The target is a bacterial amidohydrolase-related domain-containing protein: MSNLILPGLIDPHVHLRDPGQTEKEDFYTGTCAALSGGYTTILDMPNNKTPITTLEKLEEKIKIAKEKIVCDVEFYFGSMGDNLNEFEKVKHKVMGLKLYLNQTTGNFLTDKNLLEKIFTAWKSANNLTIKQFNNGAMVKPILVHAEEKRVEDVINIIRKTKIPTHFCHISLSSELQMIINAKEQGIPVTCGVTPHHLFLTENDAKLLGSFGQMKPSLSSKKDKDFLWKNLNYIDVIESDHAPHTIEEKQSTNPPYGVPGLETTLPLLLTAVSQNRLTIDDVVRLCHANPAKIFNIKIDPETKIEIDIHKSYIINHKSLFTKCGWSPFDGWKVKGKVKRVFIRDKKVFENDRILVEPGFGKVLTEA

The starting design is a 75-residue helical minibinder: MPLTEEDREAARQIFAYLAERGGSPEGFELLSDLREAMSLRINDVVDAFPEELREAVRRVLANLQPGELVEAVED

Backbone model:
Amino acid sequence: MSNLILPGLIDPHVHLRDPGQTEKEDFYTGTCAALSGGYTTILDMPNNKTPITTLEKLEEKIKIAKEKIVCDVEFYFGSMGDNLNEFEKVKHKVMGLKLYLNQTTGNFLTDKNLLEKIFTAWKSANNLTIKQFNNGAMVKPILVHAEEKRVEDVINIIRKTKIPTHFCHISLSSELQMIINAKEQGIPVTCGVTPHHLFLTENDAKLLGSFGQMKPSLSSKKDKDFLWKNLNYIDVIESDHAPHTIEEKQSTNPPYGVPGLETTLPLLLTAVSQNRLTIDDVVRLCHANPAKIFNIKIDPETKIEIDIHKSYIINHKSLFTKCGWSPFDGWKVKGKVKRVFIRDKKVFENDRILVEPGFGKVLTEA
Amino acid sequence: MPLTEEDREAARQIFAYLAERGGSPEGFELLSDLREAMSLRINDVVDAFPEELREAVRRVLANLQPGELVEAVED
């Protein structure tokens, strides 16, 4: 067989900007981008223009998604500490609780003094008996945007509460070292890294300007090399697909974020061709581990076909994402997604979407 | 193979020129065109650079891949 067959990939960290910021991306364009990158399930962050902190806003978001998506989409819930009574209402509709512990462009910052209270309330809403836990039942994780010292603060809370916690987009060697130490102590932590932190440095940011500006920022070569050296301690690759319009990135106060859904897999497969990691590593980081961490069952007939011998240039004119740019524009990559199947239905072939908006499912609503 | 010192010097010159233009639409387009030309081993982008840099651009296009441009300044 000339094509590589993989299970459908899972991206646990995307910002689809719908509802509320559809000029940047929407559920249709973002899920088209996912399919073109070999992703069949993506998990959407709760930092919409109006944050997803109530059942009402979550249900509104899900209703919109069900009409537009062409791959499967799941959701996270958010909190600033003032919505603890919502946790029981939403626990079966979301894959986890996302907290922002460092300032971003919005007002969705969680007060660190409420952190233990939020963790305890989430644990209570998702409570397992010791017997249920020992039989393999899973508490839905808390996910954190935590940089530098905030990583340590969260680890101390996990040590007390024992809630599985995912550290998003680790970028610094010091952060990863703290997480490695926590894992060695038996603390229930997982972490993800982005392709842009694996392939770009702060020197690339000098060339890219605002188009290389994200949170967390691009780091030193030493930090990047440490992430690669310790790839076995990293649980997932996550894109942190965070599109903004070209006009916004060229403005006097450009927002943080870059797209990544379409480029994750070809960058990783190029690294495979360079013997920097294996196909088994790609399956572990982009399918098996995210499925386990976020309790996702993937249909065995959901799969992707890749021409692993095809080289191509990443070109902004050929992207599916609405924002129309990539920090990887001009890069030569190897490994082109040829076909995507979801539940035995061919949904993508040769750069064409083959299904109507609404084909995808929100699996918690099945 | 490691980059020669001539390759590194050419890369530093091109890096400095592009970094001064980082964030502008013209700078981003030039970076993208250079990366594509490096990937394809073609000379289409040479004339988009100032005349005093064109020999350095030709060296970069002949000898470096896009990722090596940045690696050359990270020693």
């Amino acid at each position: 067989m000339s094509n590589l067959i993989l299970p459908g990939l899972i991206d646990p960290h995307v910002h689809l900007r719908d509802p509320g910021q559809t000029e940047k991306e929407d559920f249709y364009t973002g899920t088209c981008a996912a399919l073109s990158g070999g992703y069949t399930t993506i998990l959407d962050m709760p930092n919409n223009k109006t944050p997803i902190t109530t059942l009402e806003k979550l249900e509104e978001k899900i209703k919109i998604a069900k009409e537009k998506i062409v791959c499967d989409v799941e959701f996270y819930f958010g909190s600033m500490g003032d919505n603890l009574n919502e946790f029981e209402k939403v626990k079966h509709k979301v894959m986890g609780l996302k907290l922002y512990l460092n300032q971003t462009t919005g007002n969705f910052l969680t007060d660190k003094n409420l952190l233990e209270k939020i963790f305890t309330a989430w644990k209570s809403a998702n409570n397992l008996t010791i017997k249920q836990f020992n039989n393999g039942a899973m508490v839905k994780p808390i996910l954190v945007h935590a940089e530098e010292k905030r990583v340590e603060d969260v680890i101390n809370i996990i040590r007390k509460t024992k809630i599985p916690t995912h550290f998003c987009h680790i970028s610094l060697s010091s952060e990863l070292q703290m997480i490695i130490n926590a894992k060695e102590q038996g603390i229930p932590v997982t972490c993800g890294v982005t392709p842009h932190h694996l392939f770009l440095t702060e020197n690339d940011a000098k060339l890219l300007g605002s188009f290389g500006q994200m949170k967390p920022s691009l780091s030193s070569k030493k930090d990047k090399d440490f992430l690669w050296k310790n790839l076995n301690y990293i649980d997932v690759i996550e894109s942190d697909h965070a599109p903004h319009t070209i006009e916004e990135k060229q403005s006097t106060n450009p927002p943080y974020g870059v797209p990544g859904l379409e480029t994750t897999l070809p960058l990783l497969l190029t690294a495979v061709s360079q013997n920097r990691l294996t196909i088994d590593d790609v399956v572990r980081l982009c399918h098996a581990n995210p499925a386990k961490i976020f309790n996702i069952k993937i249909d065995p007939e959901t799969k992707i076909e890749i021409d692993i011998h095809k080289s191509y240039i990443i070109n902004h004119k050929s992207l599916f994402t609405k924002c129309g740019w990539s920090p990887f524009d001009g890069w030569k990559v190897k490994g082109k997604v040829k076909r995507v199947f979801i539940r035995d239905k061919k949904v993508f072939e040769n750069d064409r979407i083959l299904v109507e908006p609404g084909f995808g499912k929100v699996l918690t609503e099945a | 193979m490691p980059l020669t010192e001539e390759d590194r010097e050419a890369a530093r010159q091109i890096f400095a020129y592009l970094a001064e233009r980082g964030g502008s639409p013209e700078g981003f387009e030039l970076l993208s065109d250079l990366r594509e030309a490096m990937s394809l081993r073609i000379n289409d982008v040479v004339d988009a650079f100032p005349e005093e840099l064109r020999e350095a651009v030709r060296r970069v296009l002949a000898n470096l891949q896009p990722g090596e441009l940045v690696e050359a300044v990270e020693d």

The site on the target combines a mostly helical stretch from Asn203 to Phe211 with a loop and strand from Ser326 to Lys332, flanked by Ile313. It offers both hydrophobic side chains and backbone groups available for hydrogen bonding. All structures and binding changes here are computed, not measured.

## Trial 1: L69P

Binder Leu69, in helix 4, grazes target Leu207. Predicted engagement of the target wanes sharply with L69P. The binder shifts, and its Ser39 loses a hydrogen bond to target Gly330. Proline probably distorts the helix.

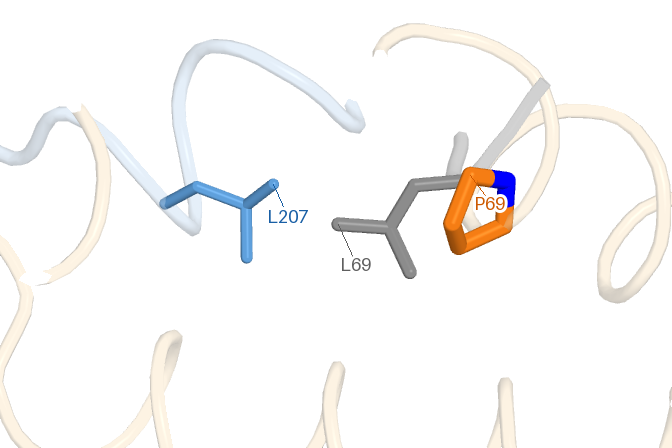
L69P near target Leu207, with the old side chain gray, the new one orange and the target blue. These views use one predicted model apiece and draw its polar contacts as dashes; the discussion ignores those that don't recur across predictions.

## Trial 2: A19P+G22L

Binder Ala19 and Gly22 both brush target Lys206 and Leu207. Against the running best, A19P+G22L is predicted to make a far poorer binder. No reliable pose emerges. Proline may strain helix 1, or the loop may need glycine's flexibility.

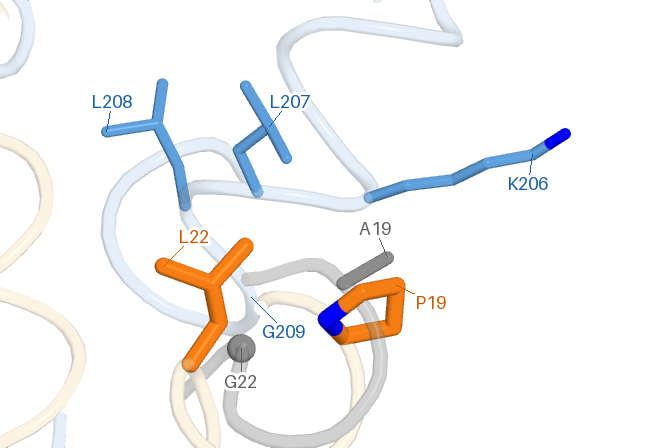
A19P+G22L laid onto the earlier pose, near target Lys206 to Gly209.

## Trial 3: F28K+R35K

Binder Phe28 rests against target Leu208 and Phe211, while Arg35 lies along target Gly330 and Trp331 and hydrogen-bonds to the Pro327 backbone. Modelled binding is greatly diminished by F28K+R35K. The binder cannot be placed with confidence, possibly because lysine brings charge to a hydrophobic patch.

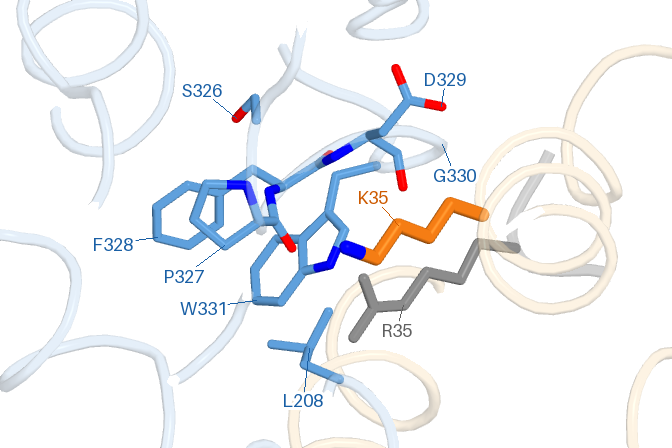
R35K laid onto the earlier pose, near target Pro327 and Trp331.

## Trial 4: L31I+V70N

Binder Leu31 contacts target Leu207 and Leu208, and Val70 meets target Asn203 and Asp204. Computed engagement falls steeply with L31I+V70N. Asn70 hydrogen-bonds to Asp204, but its predecessor's packing is gone and Ile31 loses Leu208. The polar bond apparently cannot replace that close fit.

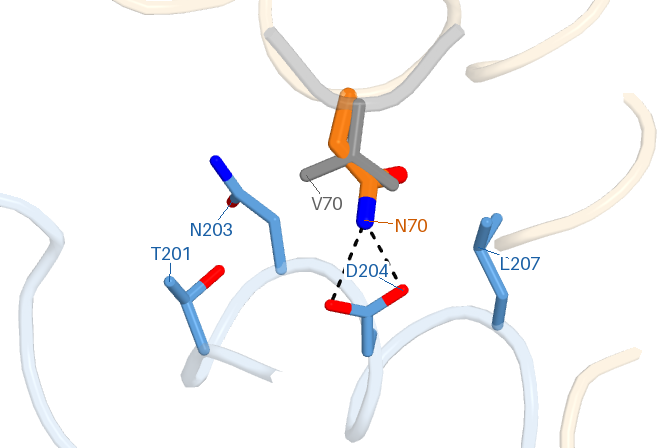
V70N beside target Asn203 and Asp204.

## Trial 5: L61A

Binder Leu61, in helix 3, has no lasting contact with the target. L61A is predicted to make a better binder and becomes the running best. Ala61 also stays off the interface, but binder Pro66 now meets target Trp331, so the helices may settle differently.

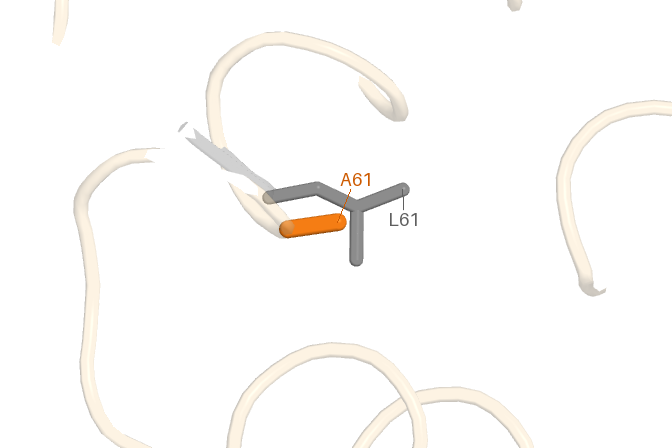
L61A, with no target residue close enough to draw.

## Trial 6: L3Y+S32T

Binder Leu3 lies outside the interface, while Ser32 touches and hydrogen-bonds to target Asp329. Predicted binding is enhanced by L3Y+S32T, and both changes are kept. Thr32 touches Asp329 without the hydrogen bond, Tyr3 stays clear, and binder Val73 loses target Asn203. These contacts do not explain the gain.

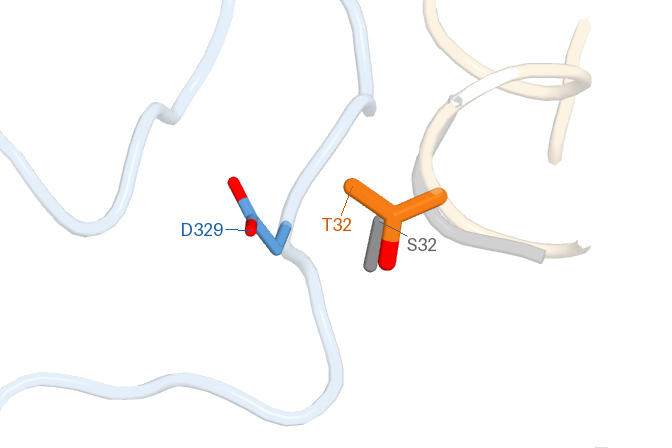
S32T beside target Asp329.

## Trial 7: F15W+S39N+P66Y

Binder Phe15 covers target Asn203, Lys206 and Leu207, Ser39 hydrogen-bonds to the target backbone at Gly330 and Lys332, and Pro66 meets target Trp331. Expected engagement drops sharply with F15W+S39N+P66Y. Trp15 and Tyr66 add hydrogen bonds to target Asn203 and Asp204, respectively, but Asn39 loses the bond to Lys332. That loss or the added bulk may be responsible.

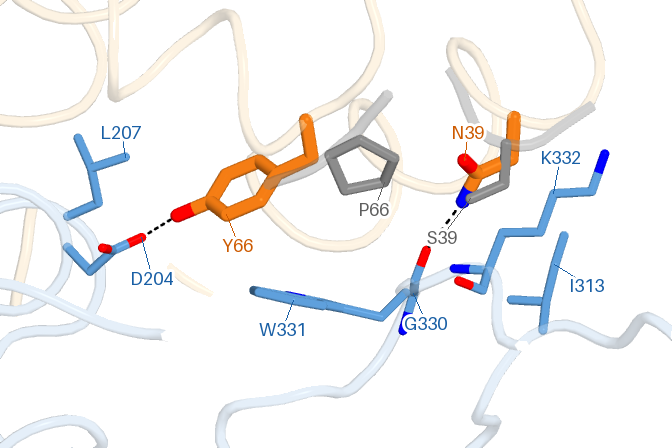
S39N+P66Y near target Asp204, Trp331 and Lys332.

## Trial 8: F28R+S39L+I42G

Binder Phe28 sits on target Leu208 and Phe211, Ser39 bonds to the target strand, and Ile42 makes no stable contact. F28R+S39L+I42G is predicted to leave a much poorer binder. Arg28 loses Leu208, Leu39 loses the backbone bonds, and neighbouring contacts disappear, suggesting that helix 2 loosens its hold.

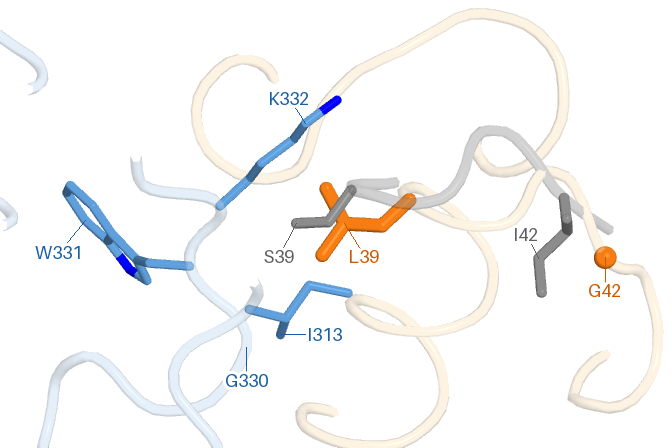
S39L+I42G with target Ile313, Gly330 and Lys332.

## Trial 9: E29K+I42S+V60I

Binder Glu29, Ile42 and Val60 do not consistently touch the target. Computed binding is enhanced by E29K+I42S+V60I, which joins the running best. The new residues make no lasting contacts either, so the benefit may be indirect.

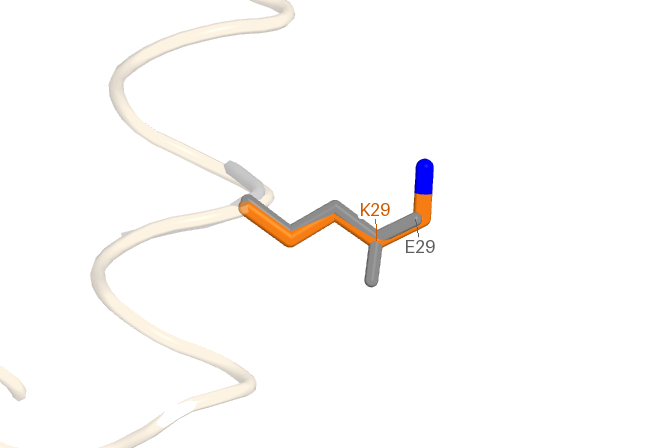
E29K, with no target residue near enough to show.

## Trial 10: A19P+E36S

Binder Ala19 skims target Lys206 and Leu207, and Glu36 skims target Ile313 and Gly330. Modelled engagement wanes with A19P+E36S. Pro19 packs more closely, binder Leu18 and Val70 reach Leu207, and Ser36 remains peripheral. A cost to helix stability may outweigh the added contact.

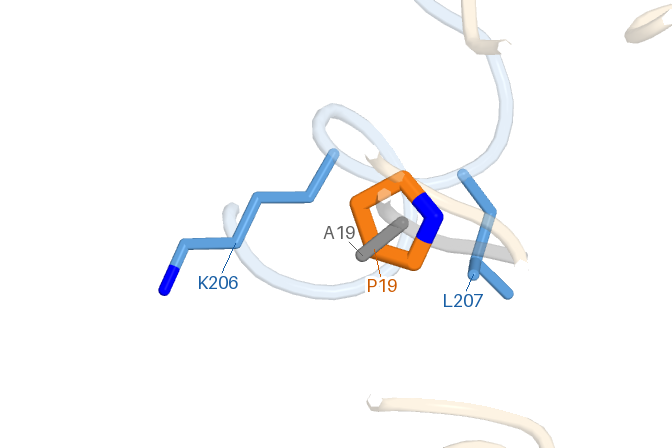
A19P beside target Lys206 and Leu207.

## Trial 11: R35S+S39P+G67N

Binder Arg35 now hydrogen-bonds to the target backbone at Pro327 and Asp329, Ser39 does so at Gly330 and Lys332, and Gly67 grazes target Trp331. R35S+S39P+G67N is predicted to make a far weaker binder. Asn67 leans on Trp331, but those backbone bonds vanish and binder Glu36 lies near the like-charged Asp329. Both effects probably hurt.

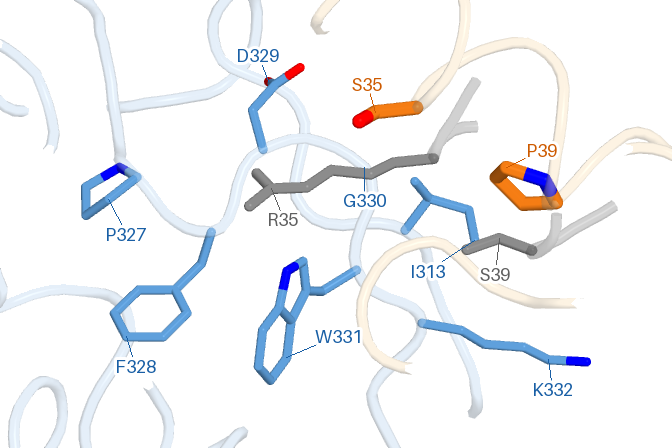
R35S+S39P along target Pro327 to Lys332.

## Trial 12: L69Q

Binder Leu69 still makes only light contact with target Leu207. Expected binding is greatly diminished by L69Q. Gln69 has no persistent target contact. Since glutamine suits helices yet fares badly like proline, leucine's hydrophobic side chain may support the binder's fold.

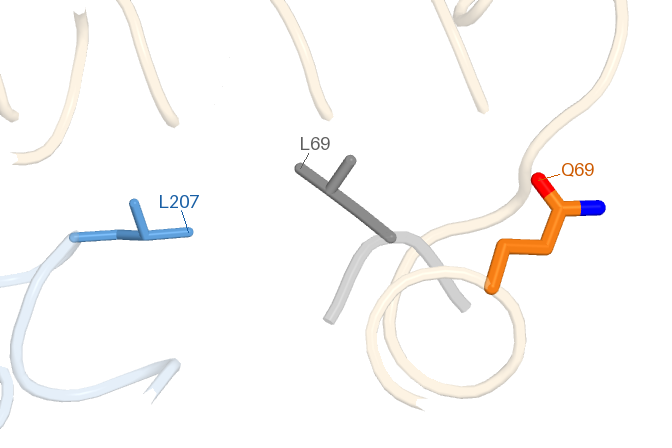
L69Q near target Leu207.

## Trial 13: P25N+R35F

Binder Pro25 brushes target Gln250, while Arg35 bonds to the target loop and lies against Gly330 and Trp331. Predicted engagement persists about unchanged with P25N+R35F, and the running best stands. Phe35 keeps the packing without the backbone bonds, and Asn25 hydrogen-bonds to Gln250, perhaps compensating.

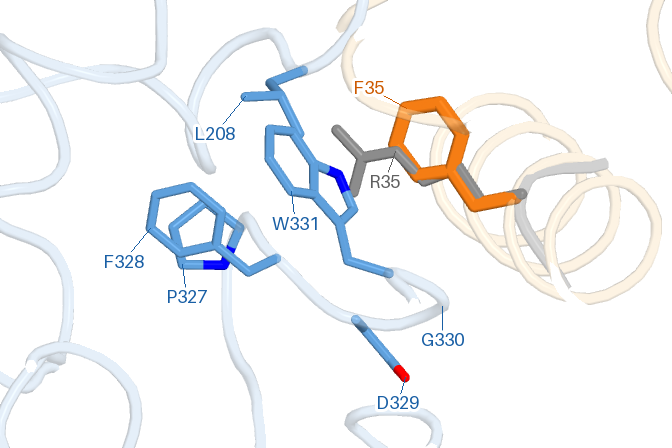
R35F beside target Gly330 and Trp331.

## Trial 14: R35W+S39E+L69Y

Binder Arg35 and Ser39 hold the backbone of the target loop and strand, and Leu69 grazes target Leu207. R35W+S39E+L69Y is predicted to leave a far poorer binder. No dependable pose is found. All the replacements are bulkier, so crowding is plausible.

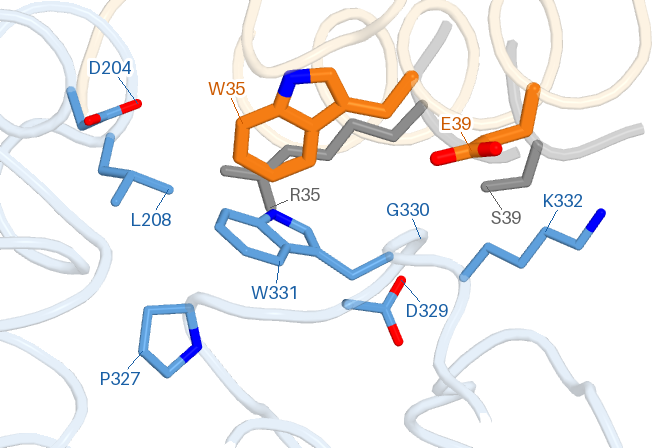
R35W+S39E laid onto the earlier pose, near target Gly330 to Lys332.

## Trial 15: F15S+L31E+R35Y

Binder Phe15 and Leu31 share target Leu207, while Arg35 bonds to the target loop. Modelled binding is strongly diminished by F15S+L31E+R35Y. Ser15 scarcely reaches Leu207, Glu31 sits against the target leucines, and Tyr35 packs without the backbone bonds. Lost hydrophobic cover and a poorly solvated charge are likely causes.

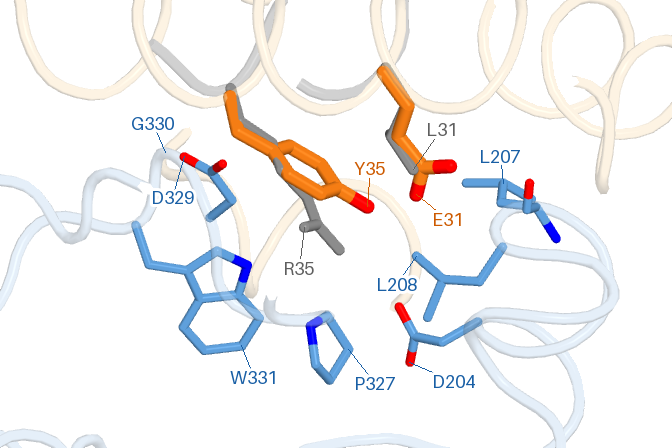
L31E+R35Y near target Leu207, Leu208 and Trp331.

## The resulting design

The overall best carries L3Y+E29K+S32T+I42S+V60I+L61A and is predicted to bind far better than the start: MPYTEEDREAARQIFAYLAERGGSPEGFKLLTDLREAMSLRSNDVVDAFPEELREAVRRIAANLQPGELVEAVED

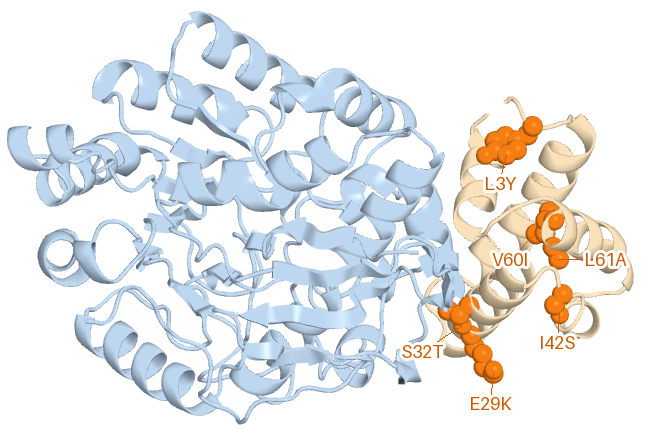
The final complex, with the target pale blue, the binder pale orange and changed side chains as orange spheres.

## What this target wants

The predictions favor hydrophobic cover for target Leu207, Leu208 and Phe211, supplied by binder Phe15, Phe28 and Leu31. Along the target loop and strand, they favor a small hydrogen-bonding serine at binder position 39 and a side chain at 35 that reaches Gly330 and Trp331. Arginine there also bonds to the backbone, though phenylalanine is tolerated alongside P25N.

Binder Thr32 adds packing against target Asp329. From helix 4, Pro66 meets target Trp331, Val70 meets target Asn203 and Asp204, Glu71 forms a salt bridge with target Lys224, and Glu74 hydrogen-bonds to target Thr201 and Asn203.

The predictions disfavor replacing binder Leu69. They also disfavor combinations that put charge at 28 or 31, replace Phe15 or Ser39, or add helical prolines, though individual blame there is uncertain. Extra contacts alone do not ensure improvement: the favored variants keep the central residues and mostly alter positions off the interface.